# A nanobody against a leech RRM domain

The target was an RRM (RNA recognition motif) domain-containing protein from the leech Helobdella robusta, and the sequence used may represent just one domain of it.

Target sequence: EVDGRSIWVGNVDYGATLKGMNKHFEQCGLIKSTKILRDKYSGKPKGFAYIEFLDVVSIKLALKLNESLFCGRQIKVTAKRTNIHGLSTTDRKPRGRGIRSRG

The site on the target combined helical residues (L18, E26, Q27, C28, V57, L61, K64, L65), strand residues (K32, E52) and loop residues (R5, G29, L30, I31, L54, D55). The binder was a nanobody (VHH).

Starting design: QVQLQESGGGLVQAGGSLRLSCAASGRTSSIYSMGWFRQAPGKEREFVAAIRLSSGSTYDADSVKGRFAISRDNAKNTVYLQMNSLKPEDTAVYYCAALVPRSGSLKYSARTYWGQGTQVTVSS

Co-folded model of the target and the binder:
Amino acid sequence: EVDGRSIWVGNVDYGATLKGMNKHFEQCGLIKSTKILRDKYSGKPKGFAYIEFLDVVSIKLALKLNESLFCGRQIKVTAKRTNIHGLSTTDRKPRGRGIRSRG
Amino acid sequence: QVQLQESGGGLVQAGGSLRLSCAASGRTSSIYSMGWFRQAPGKEREFVAAIRLSSGSTYDADSVKGRFAISRDNAKNTVYLQMNSLKPEDTAVYYCAALVPRSGSLKYSARTYWGQGTQVTVSS
Repeated sequence: EVDGRSIWVGNVDYGATLKGMNKHFEQCGLIKSTKILRDKYSGKPKGFAYIEFLDVVSIKLALKLNESLFCGRQIKVTAKRTNIHGLSTTDRKPRGRGIRSRG
Repeated sequence: QVQLQESGGGLVQAGGSLRLSCAASGRTSSIYSMGWFRQAPGKEREFVAAIRLSSGSTYDADSVKGRFAISRDNAKNTVYLQMNSLKPEDTAVYYCAALVPRSGSLKYSARTYWGQGTQVTVSS
């Protein structure tokens, strides 16, 4: 369920901060946690982050920030996990009754 | 616009209780959810609890589960955080937040409004 309320954010500038990430994504909903991933030994950023929202509805809004400009870079935003209905790692979707791709 | 005012903070002994209030004013009918965050000195702000105003559904951080309870008034413009079994680790500035969707729904985007904070200090 936590993964169902979370996004993965890629292409994150090494100068990005938790405060800056939160400010960028607050338009999508209340944020429970943000983690900018860093190499454990060197402390250098890995270039991506996870954000967990309080409500799954925020994922739809967050996916609209894919390719938005943040810290001078176009970030990648995808859903972190597997329980989100209709979301996949490919753009292939079941045909039919009411399931549409997300933006 | 939405303005938020927290109250109810103070000094309390470990094991004690406090009740925080957050009163919203302005365009309060557009608020989707409200919640509480806290920030201890030298730490990042962290989520505490939230409530979706339409349904009354609540969300709690693991660190406060079973000890804190968020609730709302009948008019849905004030939320409360009942804090029981307080620990020194709960010492922080507590901030109220409100999520307001653009156009009355989360279809497009939303905005988060923050209060100024209220200090809670738990002595051992």

Numbering ran sequentially along each chain and followed no antibody scheme. All structures and binding effects described here were inferred by computation, not observed in experiments.

In the starting model, the binder's CDR3 lay against the target's stretches from E26 to L30 and from V57 to K64, while CDR2 residues R52 and Y59 made polar contacts with target D55. From the framework, F37 met target L30, E44 met L18, F47 met K32 and L54, and W114 met E26. Each mutant was made from the best binder so far, called the incumbent, and compared with it.

## CDR3 and the target's helices

The change S109G removed the side chain of a CDR3 serine that only grazed target Q27 and L61. Predicted binding was essentially unchanged, and the starting design remained the incumbent. Glycine stayed at the fringe of the same residues, while binder Y59 picked up a contact with target L54. The serine hydroxyl apparently contributed little in this setting.

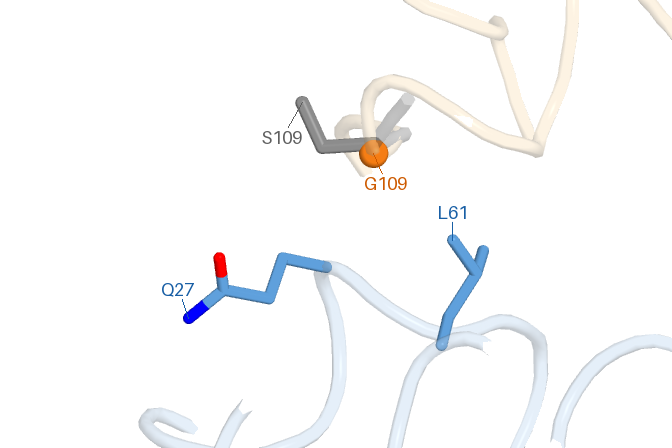
S109G beside target Q27 and L61, with the old side chain in gray, the new residue in orange and target residues in blue. Only one of the repeated predictions is pictured each time, with dashes for its possible hydrogen bonds; a bond that most other predictions lack is treated as absent in the text.

S109V replaced the same serine, loosely in touch with target Q27 and L61, with a small hydrophobic residue. This mutant scored below the incumbent and was dropped. It could not be placed reliably on the target, so no contacts were available to explain the result. One possibility was that valine, which branches next to the backbone, suited the loop's conformation poorly.

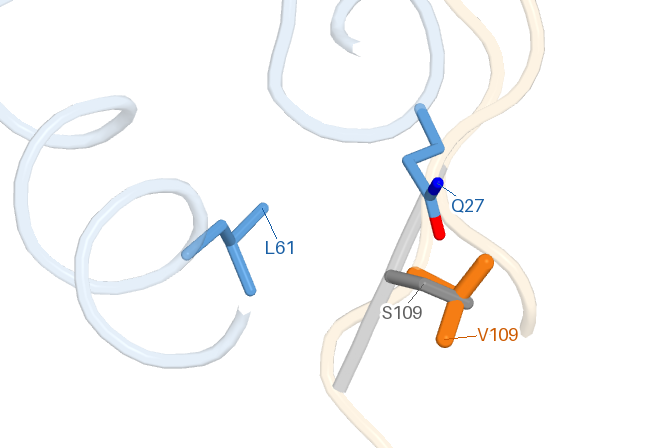
S109V laid onto the earlier design's pose, near target Q27 and L61.

L99F put an aromatic ring in place of the CDR3 leucine that rested on target G29 and L30. Predicted binding was greatly improved, and the mutant became the incumbent. F99 kept those contacts and extended to target C28 and L61, and binder Y59 settled against target L54. The backbone hydrogen bonds from binder K107 to target K64 and from binder A110 to target Q27 were lost. The broad ring probably covered the nonpolar surface around the target's glycine well enough to outweigh them.

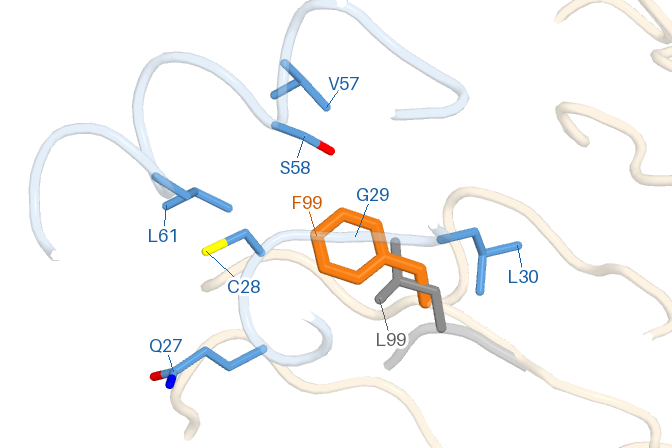
L99F among target Q27, C28, G29, L30 and L61.

With F99 in place, R111Y exchanged a CDR3 arginine that brushed target Q27 for tyrosine. The change was predicted to impair binding and was not kept. Tyrosine made the same marginal contact, so the interface offered no clear explanation.

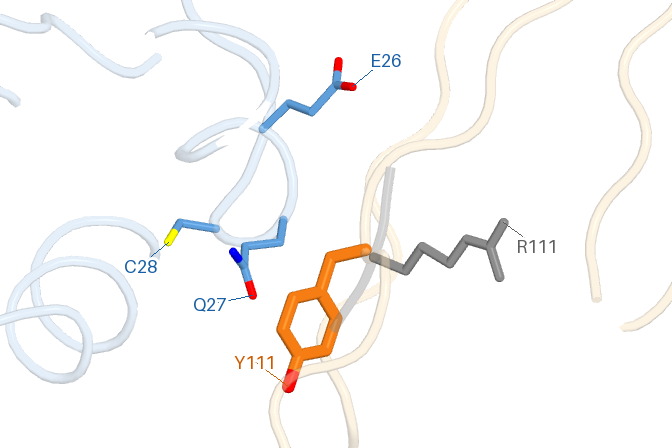
R111Y next to target E26, Q27 and C28.

F99M swapped the ring covering target C28, G29, L30 and L61 for a flexible, sulfur-containing chain. The mutant scored far below the incumbent, and F99 stayed. No dependable bound arrangement emerged. Since both leucine and methionine fared worse than phenylalanine, the position seemed to need a broad, rigid surface as well as hydrophobicity.

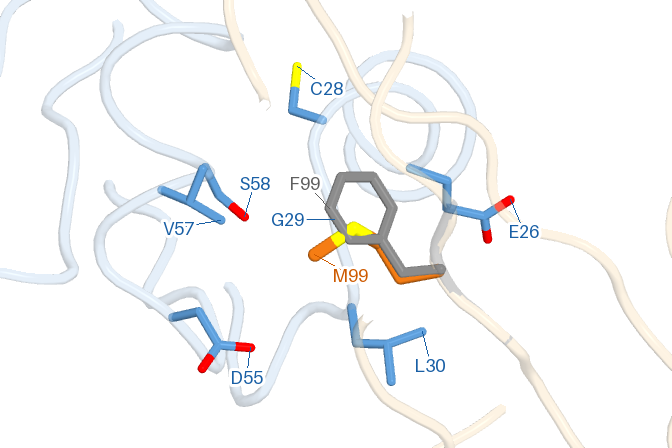
F99M overlaid on the earlier design's pose, with target C28, G29, L30 and V57.

Near the end of CDR3, T112Q lengthened a residue that was hydrogen-bonded to the backbone of target E26. Predicted binding was sharply reduced, so threonine was retained. The mutant's position on the target was uncertain. Glutamine can also donate hydrogen bonds, but its amide lies farther out and may have overshot a partner that the short threonine reached easily.

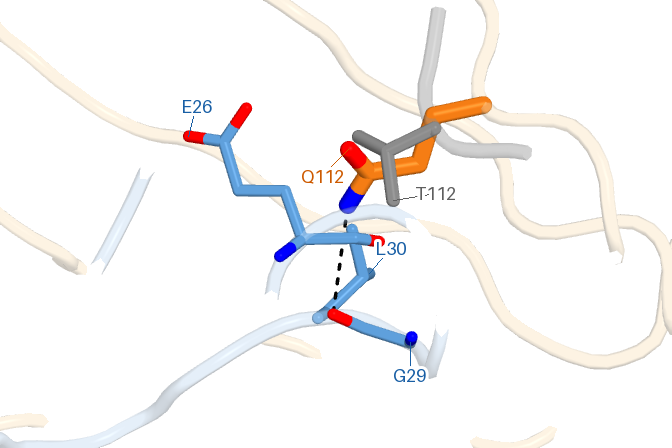
T112Q with target E26, G29 and L30.

A110F added a ring to a CDR3 alanine that had only slight contact with target Q27 and L61. It was predicted to be strongly deleterious and was discarded. The model gave no trustworthy placement for this binder. Slight contact need not mean spare room, and the loop may have run too close to the target to accept a large side chain.

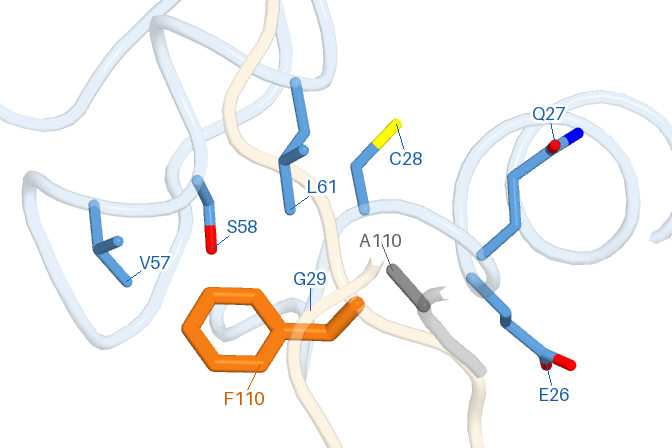
A110F superimposed on the earlier design's pose, among target Q27, C28, G29 and L61.

## CDR1, CDR3 and the surface from Q27 to L30

In CDR1, S33Y enlarged a serine lying at the edge of target L30 and D55. The change was predicted to impair binding severely, and the incumbent stood. Y33 lay against both residues and formed a hydrogen bond to D55, but binder Y32 lost its packing with target D55 and V57, and binder F99 came away from target L61. The tyrosine appeared to win its contacts by displacing more useful ones.

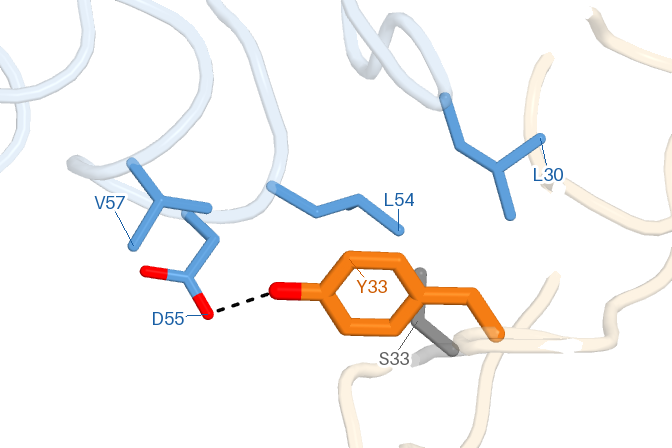
S33Y facing target L30, L54, D55 and V57.

A110G took the methyl group from the CDR3 alanine that skimmed target Q27 and L61. Predicted binding was improved, and G110 joined F99 in the incumbent. The glycine formed a main-chain hydrogen bond with the backbone of target Q27, restoring a link lost with L99F, and binder F99 and S109 both closed against Q27. Glycine's small size and backbone freedom probably let the loop sit nearer the helix.

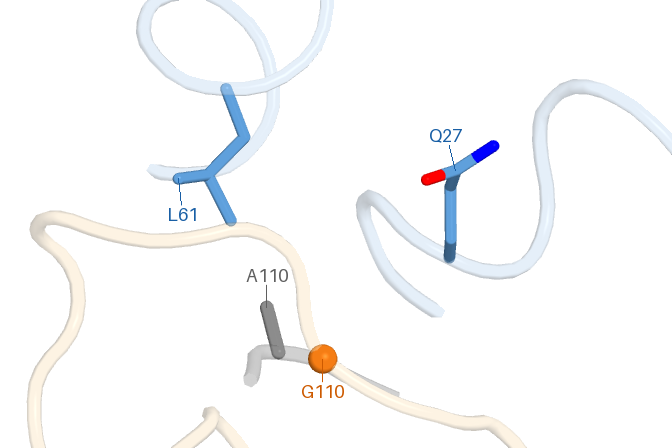
A110G alongside target Q27 and L61.

G35Y introduced a large side chain at a CDR1 glycine that scarcely reached target L30. This mutant scored far below the incumbent and was set aside. Its complex could not be modelled with confidence. A ring at this position may have crowded L30 or the neighboring binder residues that held it.

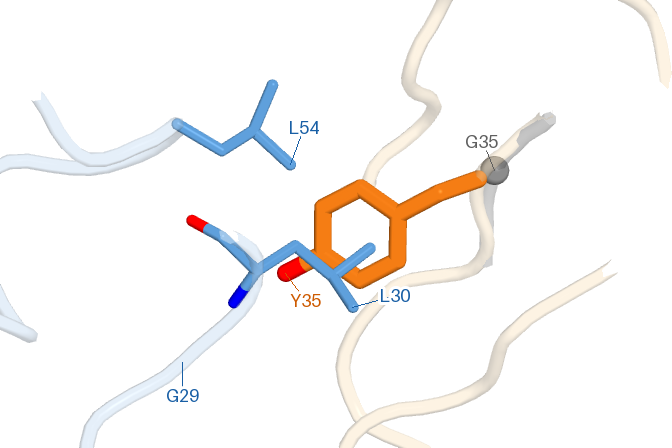
G35Y placed on the earlier design's pose, by target G29, L30 and L54.

K107R kept the positive charge of a CDR3 lysine that, in this incumbent, again had a backbone hydrogen bond to target K64. The change was predicted to be roughly neutral, and lysine stayed. Arginine made the same bond, as might be expected when similar side chains are exchanged at a contact made through the backbone.

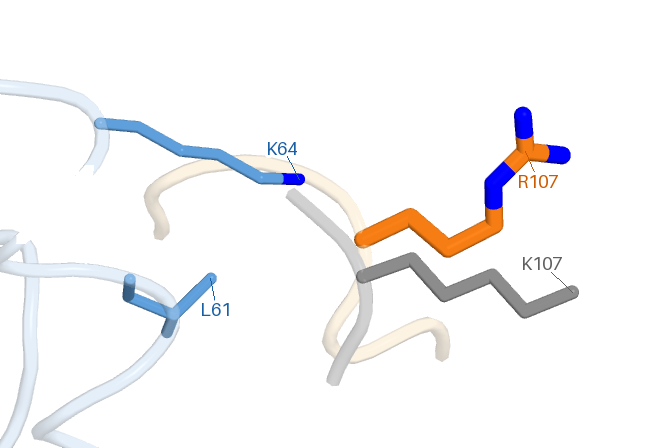
K107R near target L61 and K64.

At the base of CDR3, A97W replaced an alanine in faint contact with target L30 with the largest side chain. Predicted binding was greatly reduced, and the change was rejected. No well-defined pose was obtained. As at binder position 35, there was probably too little space beside L30 for a bulky ring.

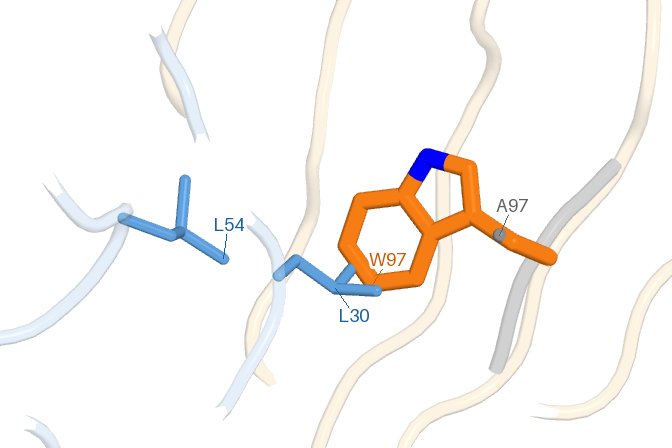
A97W laid over the earlier design's pose, with target L30 and L54.

K107E and G110Y were made together in CDR3. One reversed the charge of the residue with a backbone bond to target K64, and the other put a ring on the glycine bonded to the backbone of target Q27. The pair was predicted to be highly deleterious and was not carried forward. The binding geometry was left unresolved, and neither change could be blamed alone. Crowding at position 110 would agree with A110F, although the new negative charge might also have mattered.

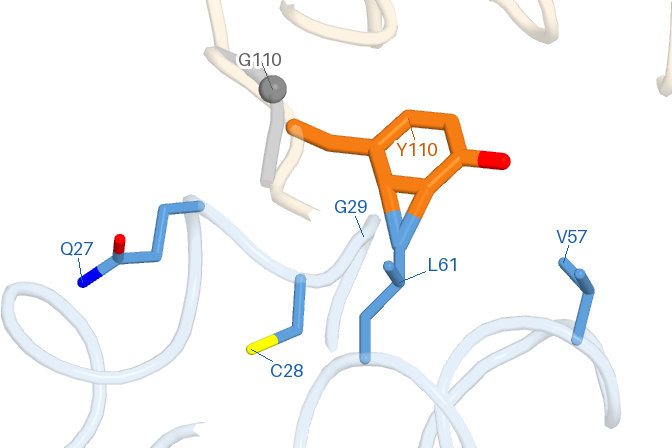
G110Y among target Q27, C28, G29, V57 and L61.

S109R placed a long, charged side chain at the CDR3 serine, which by now both leaned on target Q27 and hydrogen-bonded to it. The mutant scored above the incumbent and replaced it. R109 preserved both interactions and also reached target C28 and L65. Its aliphatic stem could plausibly lie along nonpolar surface while its charged tip stayed in polar surroundings. Glycine and valine lacked that reach, though they had been tried before F99 and G110 were present.

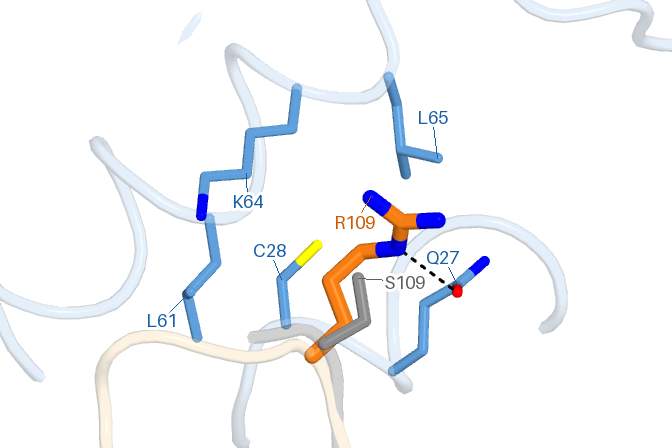
S109R with target Q27, C28, L61, K64 and L65.

## The patch around target L30, L54 and D55

A50Y and S103R were combined in one mutant. A50 in CDR2 had rested against target L54, whereas S103 in CDR3 had no persistent contact with the target. Together the changes were predicted to improve binding, and both entered the incumbent.

Y50 spread over target L30, L54 and D55 and hydrogen-bonded to D55, while R103 found no stable partner. Binder Y59 gained packing and a hydrogen bond with target K32, and binder F99 picked up target L61 again. Tyrosine seemed well matched to this patch, offering a ring to the leucines and a hydroxyl to the aspartate. The contacts thus pointed toward Y50, but neither change was tested alone.

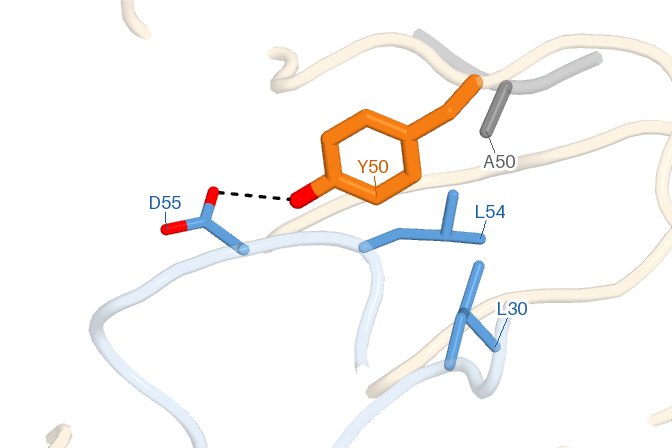
A50Y against target L30, L54 and D55.

G35F in CDR1 and A97P in CDR3 jointly altered two small residues that lay just within reach of target L30. Predicted binding was much reduced, and neither was kept. Both new residues pressed on L30, F35 also met target L54, and the binder shifted on the target.

In the new pose, binder S33 bonded to target D55, binder F37 met target L54, and binder Y59 bonded to that leucine's backbone. However, binder Y50 lost its hold on L30 and L54, and binder F47 left target K32. Added bulk probably pushed the binder out of a better arrangement, in keeping with G35Y and A97W, though proline's backbone constraint could also have contributed.

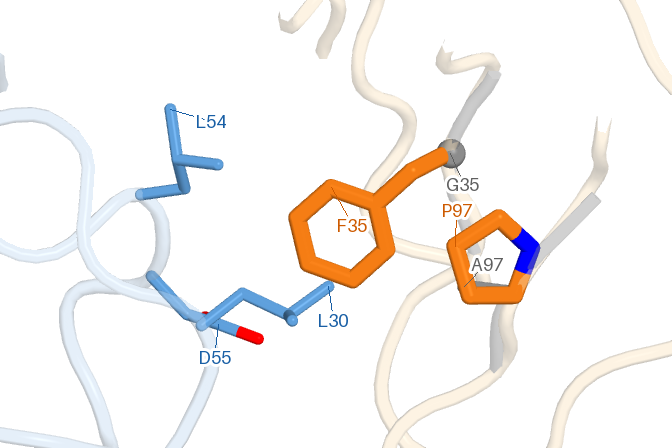
G35F and A97P near target L30, L54 and D55, with the old binder laid onto the new pose.

S33Y was then paired with Y50P. The CDR1 serine had only glanced off target L30, while the CDR2 tyrosine had covered L30, L54 and D55 and bonded to D55. This mutant scored far below the incumbent and was dropped.

Y33 contacted L30 and D55 and bonded to the L30 backbone, but P50 had no lasting contact with the target. Binder F37, S54 and Y59 gained contacts with target L54, D55 and R5, respectively. Lost were the salt bridge from binder R52 to target D55, the hydrogen bond from binder Y59 to target K32, and the packing of binder Y32 against target V57. A tyrosine at 33 apparently could not stand in for one at 50. S33Y had already fared poorly alone, and proline may also have distorted the start of CDR2.

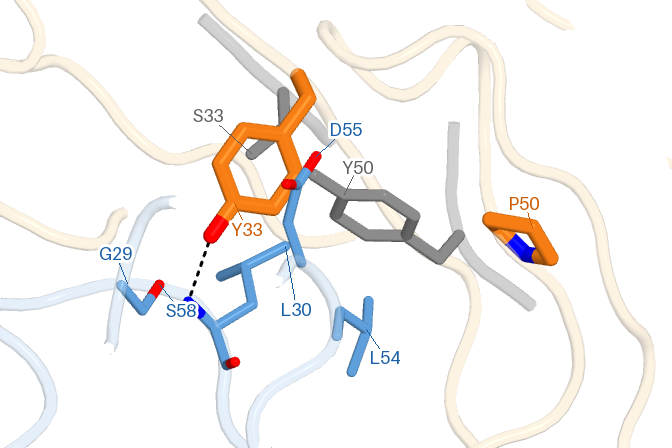
S33Y and Y50P with target G29, L30, L54 and D55.

## The CDR3 backbone beside target Q27

G110P put a rigid proline at the CDR3 glycine whose main chain bonded to that of target Q27. The change was predicted to be deleterious, and glycine was retained. P110 rested on target L61, but the bond to Q27 disappeared. Binder F99 also lost Q27, binder L106 lost target V57, and binder K107 lost its backbone bond to target K64. Proline has no amide hydrogen and restricts backbone angles, either of which could have unseated the loop.

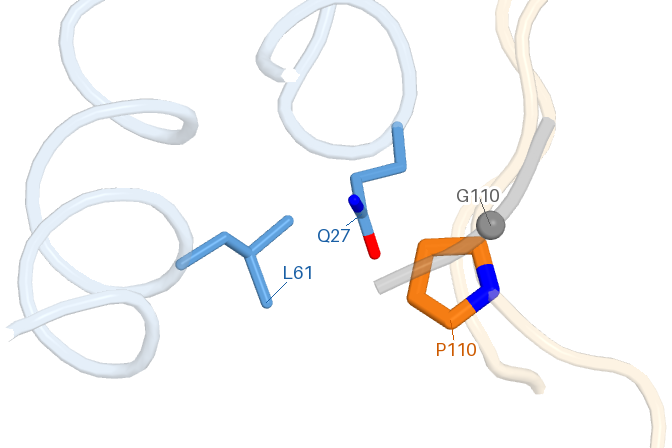
G110P beside target Q27 and L61.

## The whole interface

The best design carried A50Y, L99F, S103R, S109R and A110G. It scored far above the starting design, and its interface was predicted with confidence.

Final design: QVQLQESGGGLVQAGGSLRLSCAASGRTSSIYSMGWFRQAPGKEREFVAYIRLSSGSTYDADSVKGRFAISRDNAKNTVYLQMNSLKPEDTAVYYCAAFVPRRGSLKYRGRTYWGQGTQVTVSS

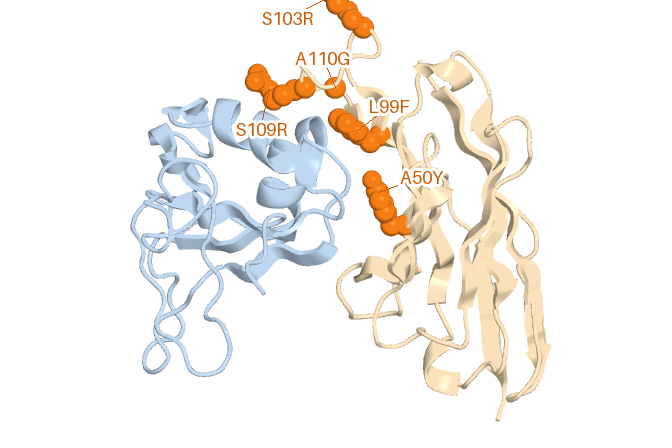
The final complex, with the target in pale blue, the binder in pale orange and side chains that differ from the start as orange spheres.

Along the target's helices, the predictions favored a CDR3 with a flat aromatic ring at 99 to cover target Q27 through L30 and L61, the largest gain from a single change. They also favored glycine at 110 for backbone pairing with Q27, a long side chain with a polar tip at 109 to reach target L65, and a short hydroxyl residue at 112 for the backbone of target E26. Lysine and arginine served about equally at 107.

At target L30, L54 and D55, the preferred binder had tyrosine at 50, although it arrived together with R103. Binder Y32 and R52 supplied further polar contacts to D55, Y59 engaged target K32, and the unvaried framework residues F37, E44, F47 and W114 completed the surface.

The predictions disfavored bulky rings at binder positions 33, 35, 97 and 110, as well as methionine at 99, valine at 109, tyrosine at 111, glutamine at 112 and every mutant that introduced proline. Larger side chains tended to be favored where they extended an existing contact, and disfavored where their new contacts came at the cost of packing by Y50 or F99.